Swapping side chains on a minibinder for a pRiA4b Orf3-like protein

Our target is a plasmid pRiA4b Orf3-like domain-containing protein from Streptosporangiaceae, possibly just one domain of it: MDTIHQLKVSLRGVQPVVWRRVHVASTANLWELHCIIQAAMGWENIHLHVFVKDWIEYGDNAKSGYDVTLARLLPKAGARLAYRYDFGDRWDHDIEVEKIHRPAKNVAYPRCSAGGRACPPEDSGGRALSGSAACP

We start from this 94-residue minibinder: SNLINMIILMLDEKVVDEDIDPDKVKSVIFENQDDGSVKVTLEYKDGSKQIITLKNRGSLYFADPIIIKDENPIPSVRVLKIGGFVVIVVTLYQ

Co-folded model of the target and the binder:
Amino acid sequence: MDTIHQLKVSLRGVQPVVWRRVHVASTANLWELHCIIQAAMGWENIHLHVFVKDWIEYGDNAKSGYDVTLARLLPKAGARLAYRYDFGDRWDHDIEVEKIHRPAKNVAYPRCSAGGRACPPEDSGGRALSGSAACP
Amino acid sequence: SNLINMIILMLDEKVVDEDIDPDKVKSVIFENQDDGSVKVTLEYKDGSKQIITLKNRGSLYFADPIIIKDENPIPSVRVLKIGGFVVIVVTLYQ
Repeated sequence: MDTIHQLKVSLRGVQPVVWRRVHVASTANLWELHCIIQAAMGWENIHLHVFVKDWIEYGDNAKSGYDVTLARLLPKAGARLAYRYDFGDRWDHDIEVEKIHRPAKNVAYPRCSAGGRACPPEDSGGRALSGSAACP
Repeated sequence: SNLINMIILMLDEKVVDEDIDPDKVKSVIFENQDDGSVKVTLEYKDGSKQIITLKNRGSLYFADPIIIKDENPIPSVRVLKIGGFVVIVVTLYQ
């Protein structure tokens, strides 16, 4: 199956809003999605994580995400998935399927195509910990 | 602005037999092989090469060979270790 999930990943409770748009093969499992989000946010998987869909948890200390694909869990545009990554304080994300599309020629997947303009360029010279936690 | 162009290449750490120094990477090439594997070629600024074969490509997908070089603009390369992967993150600036 040659489809790509276009996902908007938004960090809750942080202003300005931190978000990333990622394009991920629909055959990706939830462990792969976790790694993709970590990379897109600039994080290194040093805390536990969980995905939540329809009251079911997948990830650390939960059901395995290795056998659950984006195609099965999020079958159409508008589908939503919660993602929690603990980093001292719980970092909750909203993930929304913006669309499911065919791969573009000369483009590799997974990839990140956009991110929150709310991430302040002014922080780029300063605090790596603060920037990583609030704005990647 | 809000535009990003970031390619995320997840490599099983067991097939990466040499540490990757992102500051020394000149180019990254991905090529589909006839057996369904992916050949990843890292060319370094000193002219040396590291070749990594991904028999399990995971969710990596591309139709044609992808070639990323330190051209105009210069790509930024990061290397992360995430849950059994060596993750090469290539950011292409516009």

Every structure and binding outcome here is predicted, and none is measured.

Now the site. The binder's first strand runs alongside target residues P110 to G115, pairing backbone to backbone. Beside it, a target helix presents E32, C35, I36 and A39 to binder residues including M10, L80, I82 and F85. On another flank, binder residues 61 to 66 meet the target loop from P103 to Y109. Each trial makes swaps in the current lead, the best design so far, and is judged against it.

1. For the variant with L11F, S59A and I66T, binding probably deteriorates sharply. Loop residue 59 still touches the target's E32 as alanine, but loses its hydrogen bonds there and its contact with target A28. On strand 5, threonine 66 gives up isoleucine's packing against target N106, while position 11 makes no lasting contact in either form. The binder's N2 also lets go. We cannot divide the blame among the swaps.

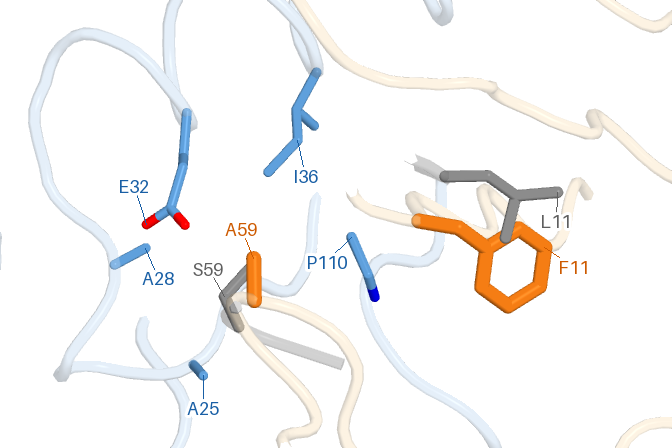
S59A and L11F near target A28, E32 and I36, with old side chains in gray, new ones in orange and target residues in blue. In every panel, a dashed line is a polar contact in that particular model; some don't hold up in repeat predictions, and the text doesn't count them.

2. The binder with N5D, I8V and D64L is predicted to fall far short of the current lead, and yields no reliable complex. On the first strand, N5 had hydrogen-bonded to target R111 and I8 had rested against target A39, while loop residue D64 only grazed target N106. Shortening I8 might leave a gap, but that is a guess.

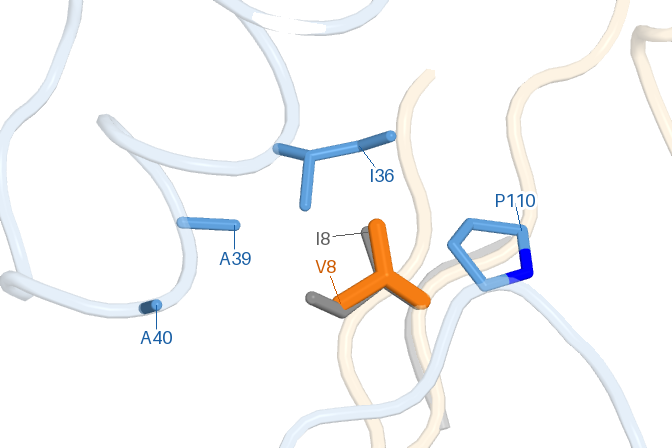
I8V with target I36, A39, A40 and P110.

3. S59F is expected to weaken binding greatly. Phenylalanine lies against target E32, but serine's hydrogen bonds to it and contact with target A28 disappear, and the binder's F62 leaves target A108. New contacts along the target helix do not compensate. The ring may be too bulky for this loop to seat properly.

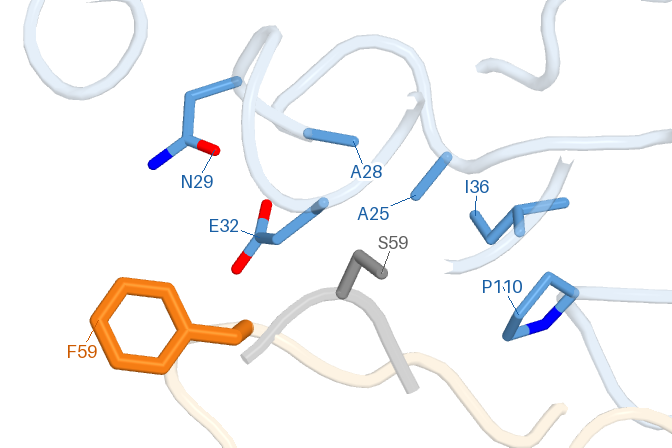
S59F with target A28, N29, E32 and I36.

4. Applied to this binder, M10F, I66L and I82V are predicted to be highly detrimental. The complex cannot be placed with confidence, so we know only the old contacts: M10 with target E32 and I36, I66 with target N106, and I82, on strand 6, with target C35 and N45. All three stay hydrophobic, which suggests that shape matters too.

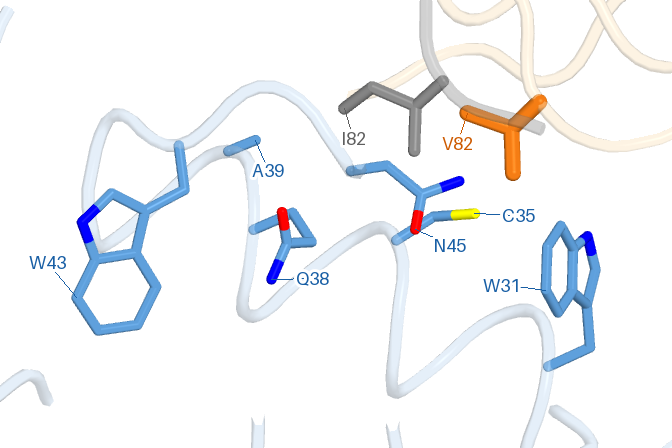
I82V with target C35, Q38, A39 and N45.

5. For the variant with I7Y, Y61F and D64S, binding probably improves. On the first strand, tyrosine 7 settles against target A108 and R111, which isoleucine only brushed. Phenylalanine 61 keeps the old contacts with target P103 and Y109 and adds target D2. Serine 64 hydrogen-bonds to target N106, which aspartate hardly reached. Any of these could contribute, and the gain comes even though the binder's S59 loses its side-chain hydrogen bond to target E32. We carry all three swaps forward as the current lead.

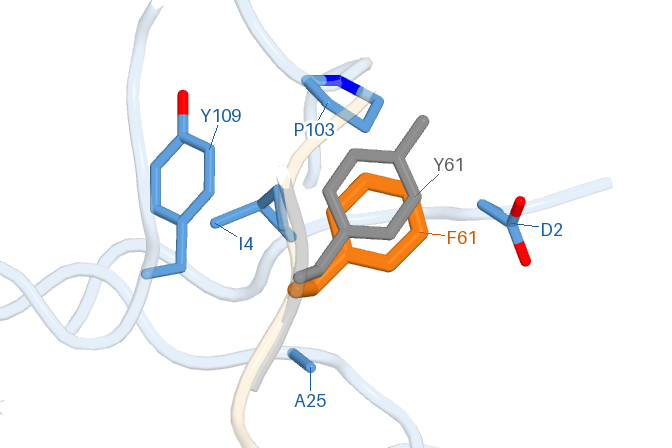
Y61F with target D2, P103 and Y109.

6. The binder with M6S, I8L and F85M is predicted to underperform the current lead badly, with no dependable pose. In the lead, M6 lies against target C112, I8 against target A39 and A40, and F85, on strand 7, against target C35. Serine and leucine favor strands less than beta-branched residues like isoleucine do, and the swaps may also loosen this hydrophobic patch.

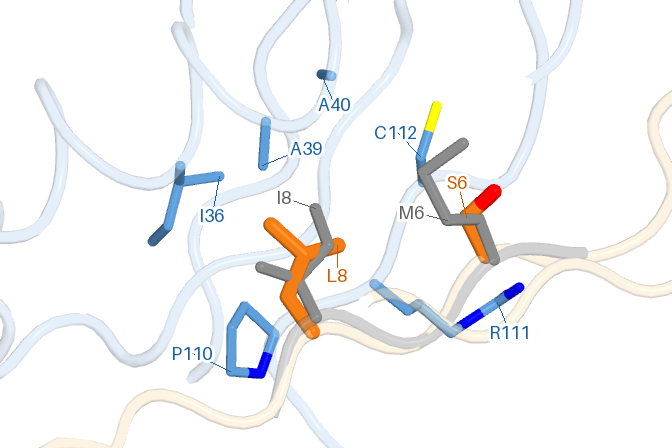
I8L and M6S with target A39, A40, P110 and C112.

7. I8F weakens predicted binding by a wide margin. Yet the ring keeps isoleucine's contacts, including the backbone hydrogen bond to target P110, and extends its packing to target I36, P110, R111 and C112. The contacts alone do not explain the loss. Perhaps the ring crowds a space that isoleucine already fills.

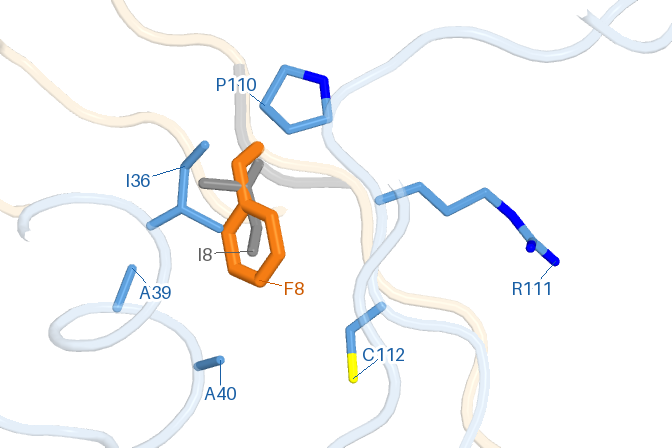
I8F among target I36, A39, A40, P110, R111 and C112.

8. Together, I4V, F61D and G83L are predicted to be very damaging, and the pose shifts. Valine 4 loses isoleucine's packing against target C112, A114 and G115, along with the backbone bond to target S113. Aspartate 61 abandons target P103 and Y109. Leucine 83 presses against target W31, H34 and C35, but glycine's backbone hydrogen bond to target W31 is gone. With several anchors disturbed, no single cause stands out.

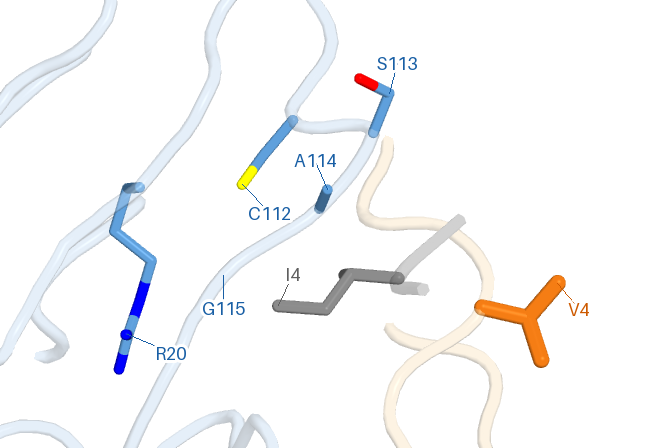
I4V with target C112, S113, A114 and G115.

9. With Y7H, S59I and I66S, binding probably drops steeply, and no trustworthy complex emerges. Y7 had covered target A108 and R111, and I66 had covered target N106 to A108, so smaller, more polar replacements plausibly offer less packing surface. Isoleucine also puts bulk where S59 met target A28 and E32.

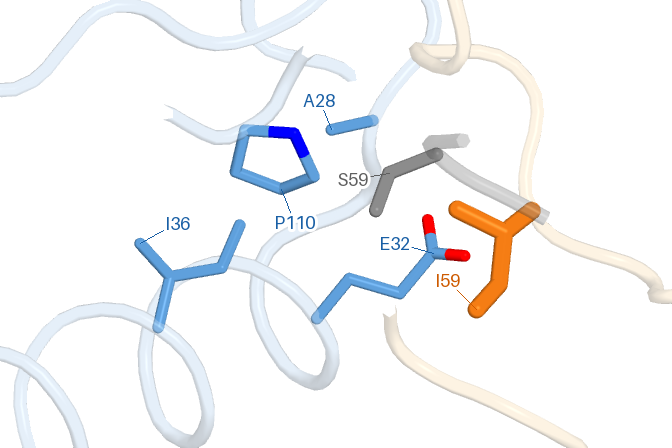
S59I near target A28 and E32, with the variant laid onto the earlier design's pose.

10. The binder with L60K is expected to underperform the current lead. This loop leucine only skims target Y109 and P110, and lysine finds no stable partner. But its neighbors suffer: S59 loses target A28 and its backbone bond to target E32, and F61 loses its backbone bond to target Y109. Leucine may hold the loop in shape for them.

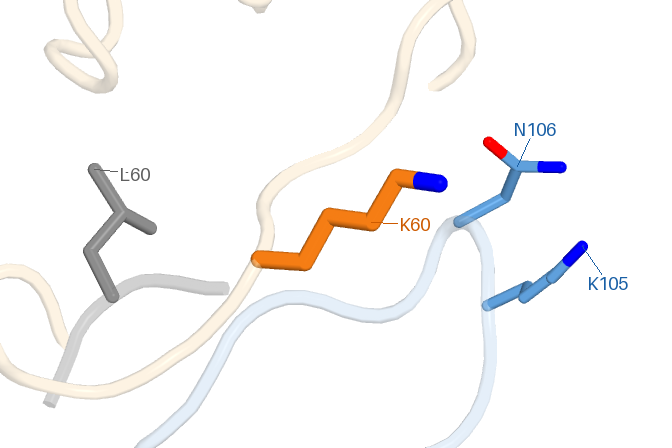
L60K near target K105 and N106, with the old binder laid onto the new pose.

11. F30L is predicted to strengthen binding. On strand 2, phenylalanine has no consistent target contact, and leucine merely brushes target A108. The binder's F61 even stops packing against target Y109, though their backbone bond remains. These contacts do not account for the gain; a smaller side chain may let the binder settle better. F30L joins the current lead.

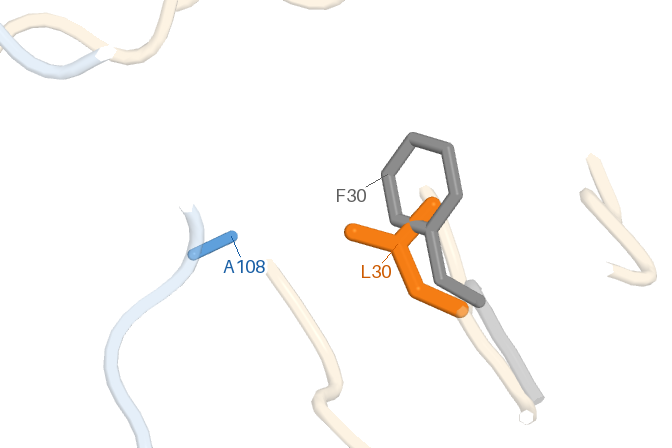
F30L with target A108.

12. Applied to this newer lead, S59F is predicted to be detrimental. As before, the ring touches target E32, while the backbone hydrogen bond to it and the contact with target A28 vanish. Seeing this in two backgrounds supports the idea that the position needs something small.

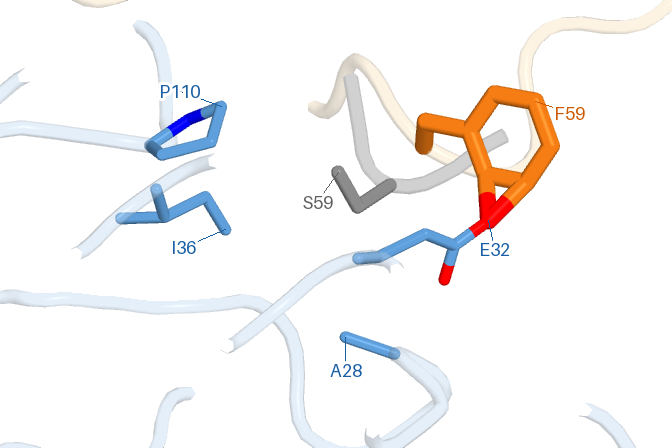
S59F with target A28, E32, I36 and P110.

13. For the V89T variant, binding probably deteriorates severely, with no credible pose. Valine, on strand 7, makes only glancing contact with target A39. Threonine has nearly the same shape but trades a methyl for a hydroxyl, which may be costly in hydrophobic surroundings, whether at the interface or within the binder.

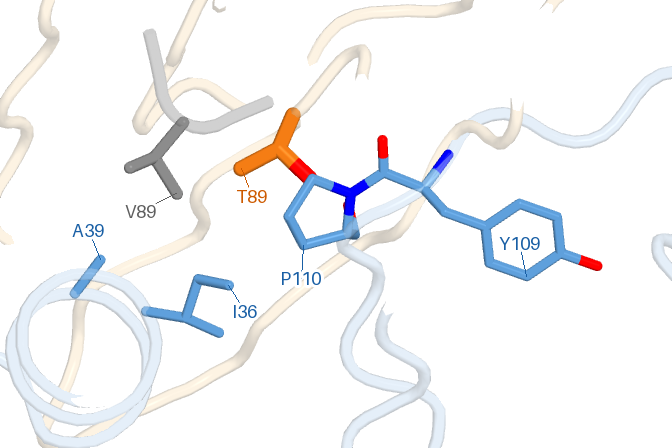
V89T near target I36 and A39, with the variant laid onto the earlier design's pose.

14. The binder with G83S is predicted to trail the current lead by a long way. Serine touches target W31, but the loop's backbone hydrogen bond to it is lost, as it was with leucine. Farther off, the binder's N2 and I4 lose their backbone bonds to target G115 and S113. Glycine may permit a turn or close approach that a side chain prevents.

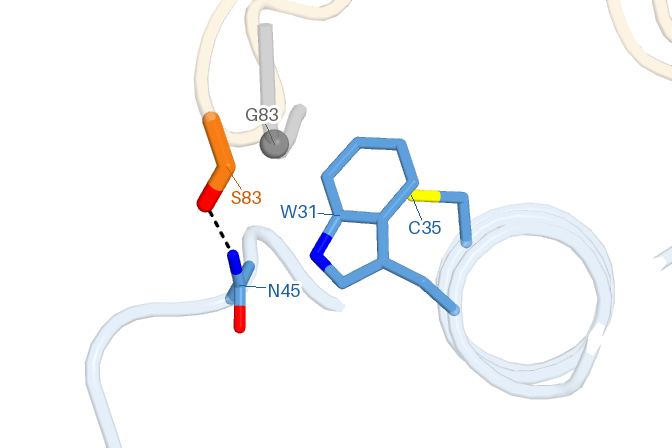
G83S with target W31, C35 and N45.

15. I4T, Y7Q and I66N are expected to weaken binding markedly. Threonine 4 hydrogen-bonds to the backbone of target G115, but loses target C112 and the strand pairing with target S113. Glutamine 7 bonds to the backbone of target A108 and P110 but leaves target R111. Asparagine 66 only skirts the loop that isoleucine covered, and the binder's N2 lets go. New polar bonds seem a poor trade for the lost packing and pairing.

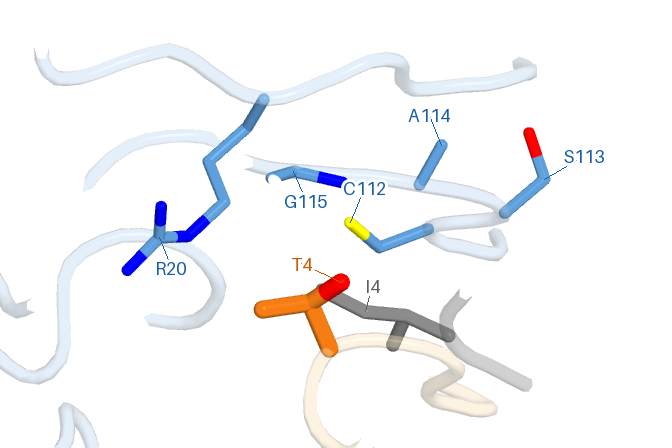
I4T with target C112, S113, A114 and G115.

16. Applied together, I8V, L60K and G83N are predicted to be strongly detrimental, leaving the pose uncertain. They shorten the side chain against target A39 and A40, charge the position near target Y109, and replace the glycine bonded to target W31. L60K was already unfavorable alone, so this tells us little about the other two.

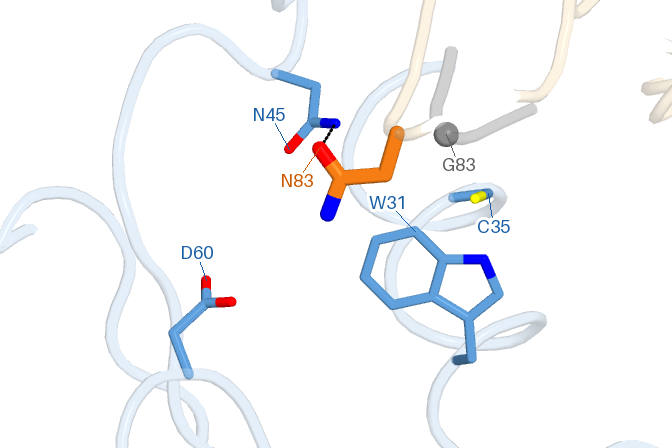
G83N with target W31, C35, N45 and D60.

17. For the I66L variant, binding probably persists about unchanged. Leucine covers target N106, V107 and A108 just as isoleucine does, so either hydrophobic shape seems to serve. That points toward M10F or I82V as the trouble in trial 4, although the background differs. We keep isoleucine.

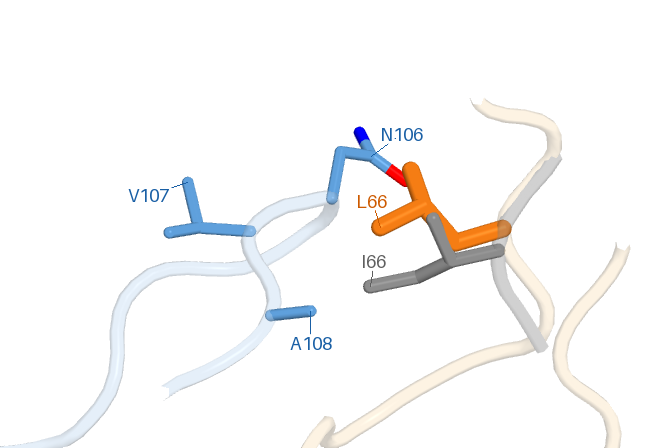
I66L with target N106, V107 and A108.

18. The binder with L3S is predicted to roughly match the current lead. Leucine, just before the first strand, only grazes target S113 and A114, and serine still grazes target S113. Elsewhere, binder L80 gains target E44 while binder M10 loses target C35. This side chain appears to contribute little, and the lead stays as it is.

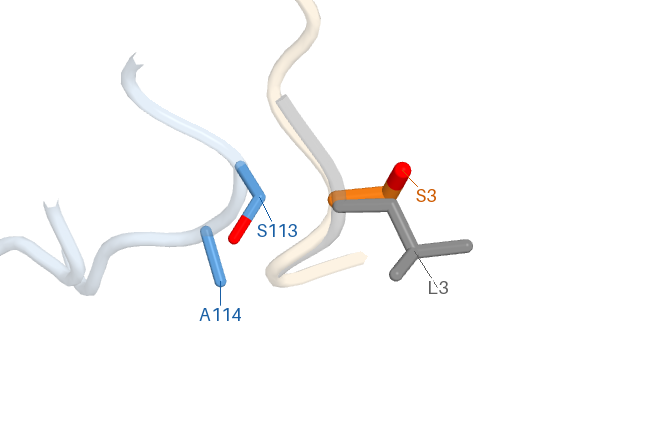
L3S with target S113 and A114.

19. L30Y, S64D and F85N weaken predicted binding drastically, and give no convincing complex. They return an aromatic ring to position 30, remove the serine that bonds to target N106, and put a polar amide where phenylalanine lay against target C35. Each is a plausible cost, but none is isolated.

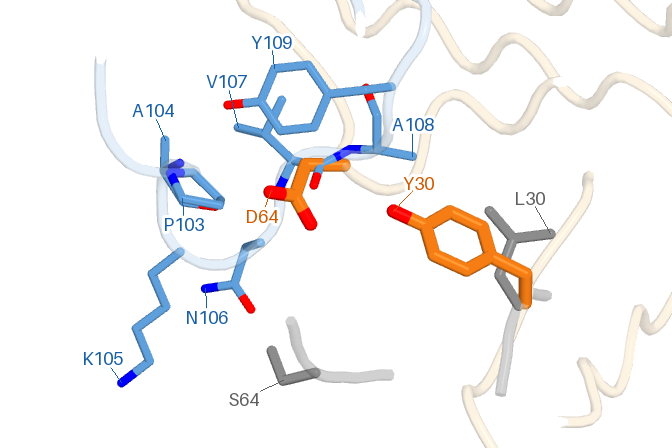
S64D and L30Y near target N106, V107 and A108, with the variant laid onto the earlier design's pose.

The best design overall comes from trial 11 and carries I7Y, F30L, Y61F and D64S. It is predicted to bind far better than the start, with a confidently modelled interface.

Its sequence is: SNLINMYILMLDEKVVDEDIDPDKVKSVILENQDDGSVKVTLEYKDGSKQIITLKNRGSLFFASPIIIKDENPIPSVRVLKIGGFVVIVVTLYQ

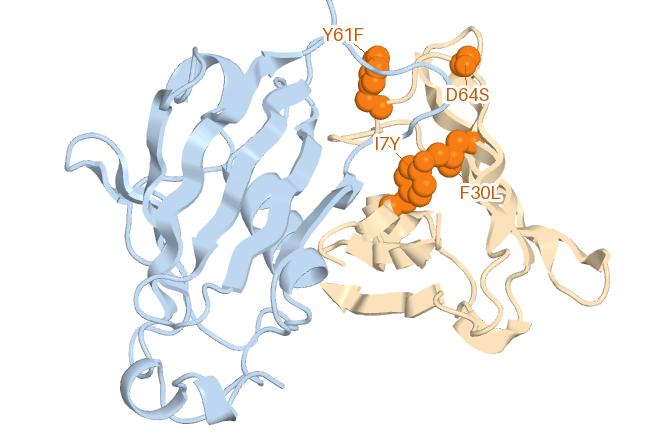
The whole final complex, with the target pale blue, the binder pale orange and side chains that differ from the start as orange spheres.

So what does this target want? The predictions favor a binder strand whose residues 2, 4, 6 and 8 pair with the target backbone from G115 to P110, presenting hydrophobic I4, M6 and I8. Against the target helix, they favor keeping the binder's M10, I82 and F85, although these were only changed alongside other swaps. Along the target's P103 to R111 stretch, they favor Y7, F61 and S64 as a set, with isoleucine or leucine at 66.

They also favor small residues at close approaches: serine at 59 by target E32, and glycine at 83 by target W31. Positions with little direct contact matter too, with leucine preferred at 30 and 60 and valine at 89, while position 3 tolerates serine. The changes to avoid, by these predictions, are a bulky ring at 8 or 59, a side chain at 83, and polar replacements at 60 or 89. Extra contacts alone are no sign of a better design.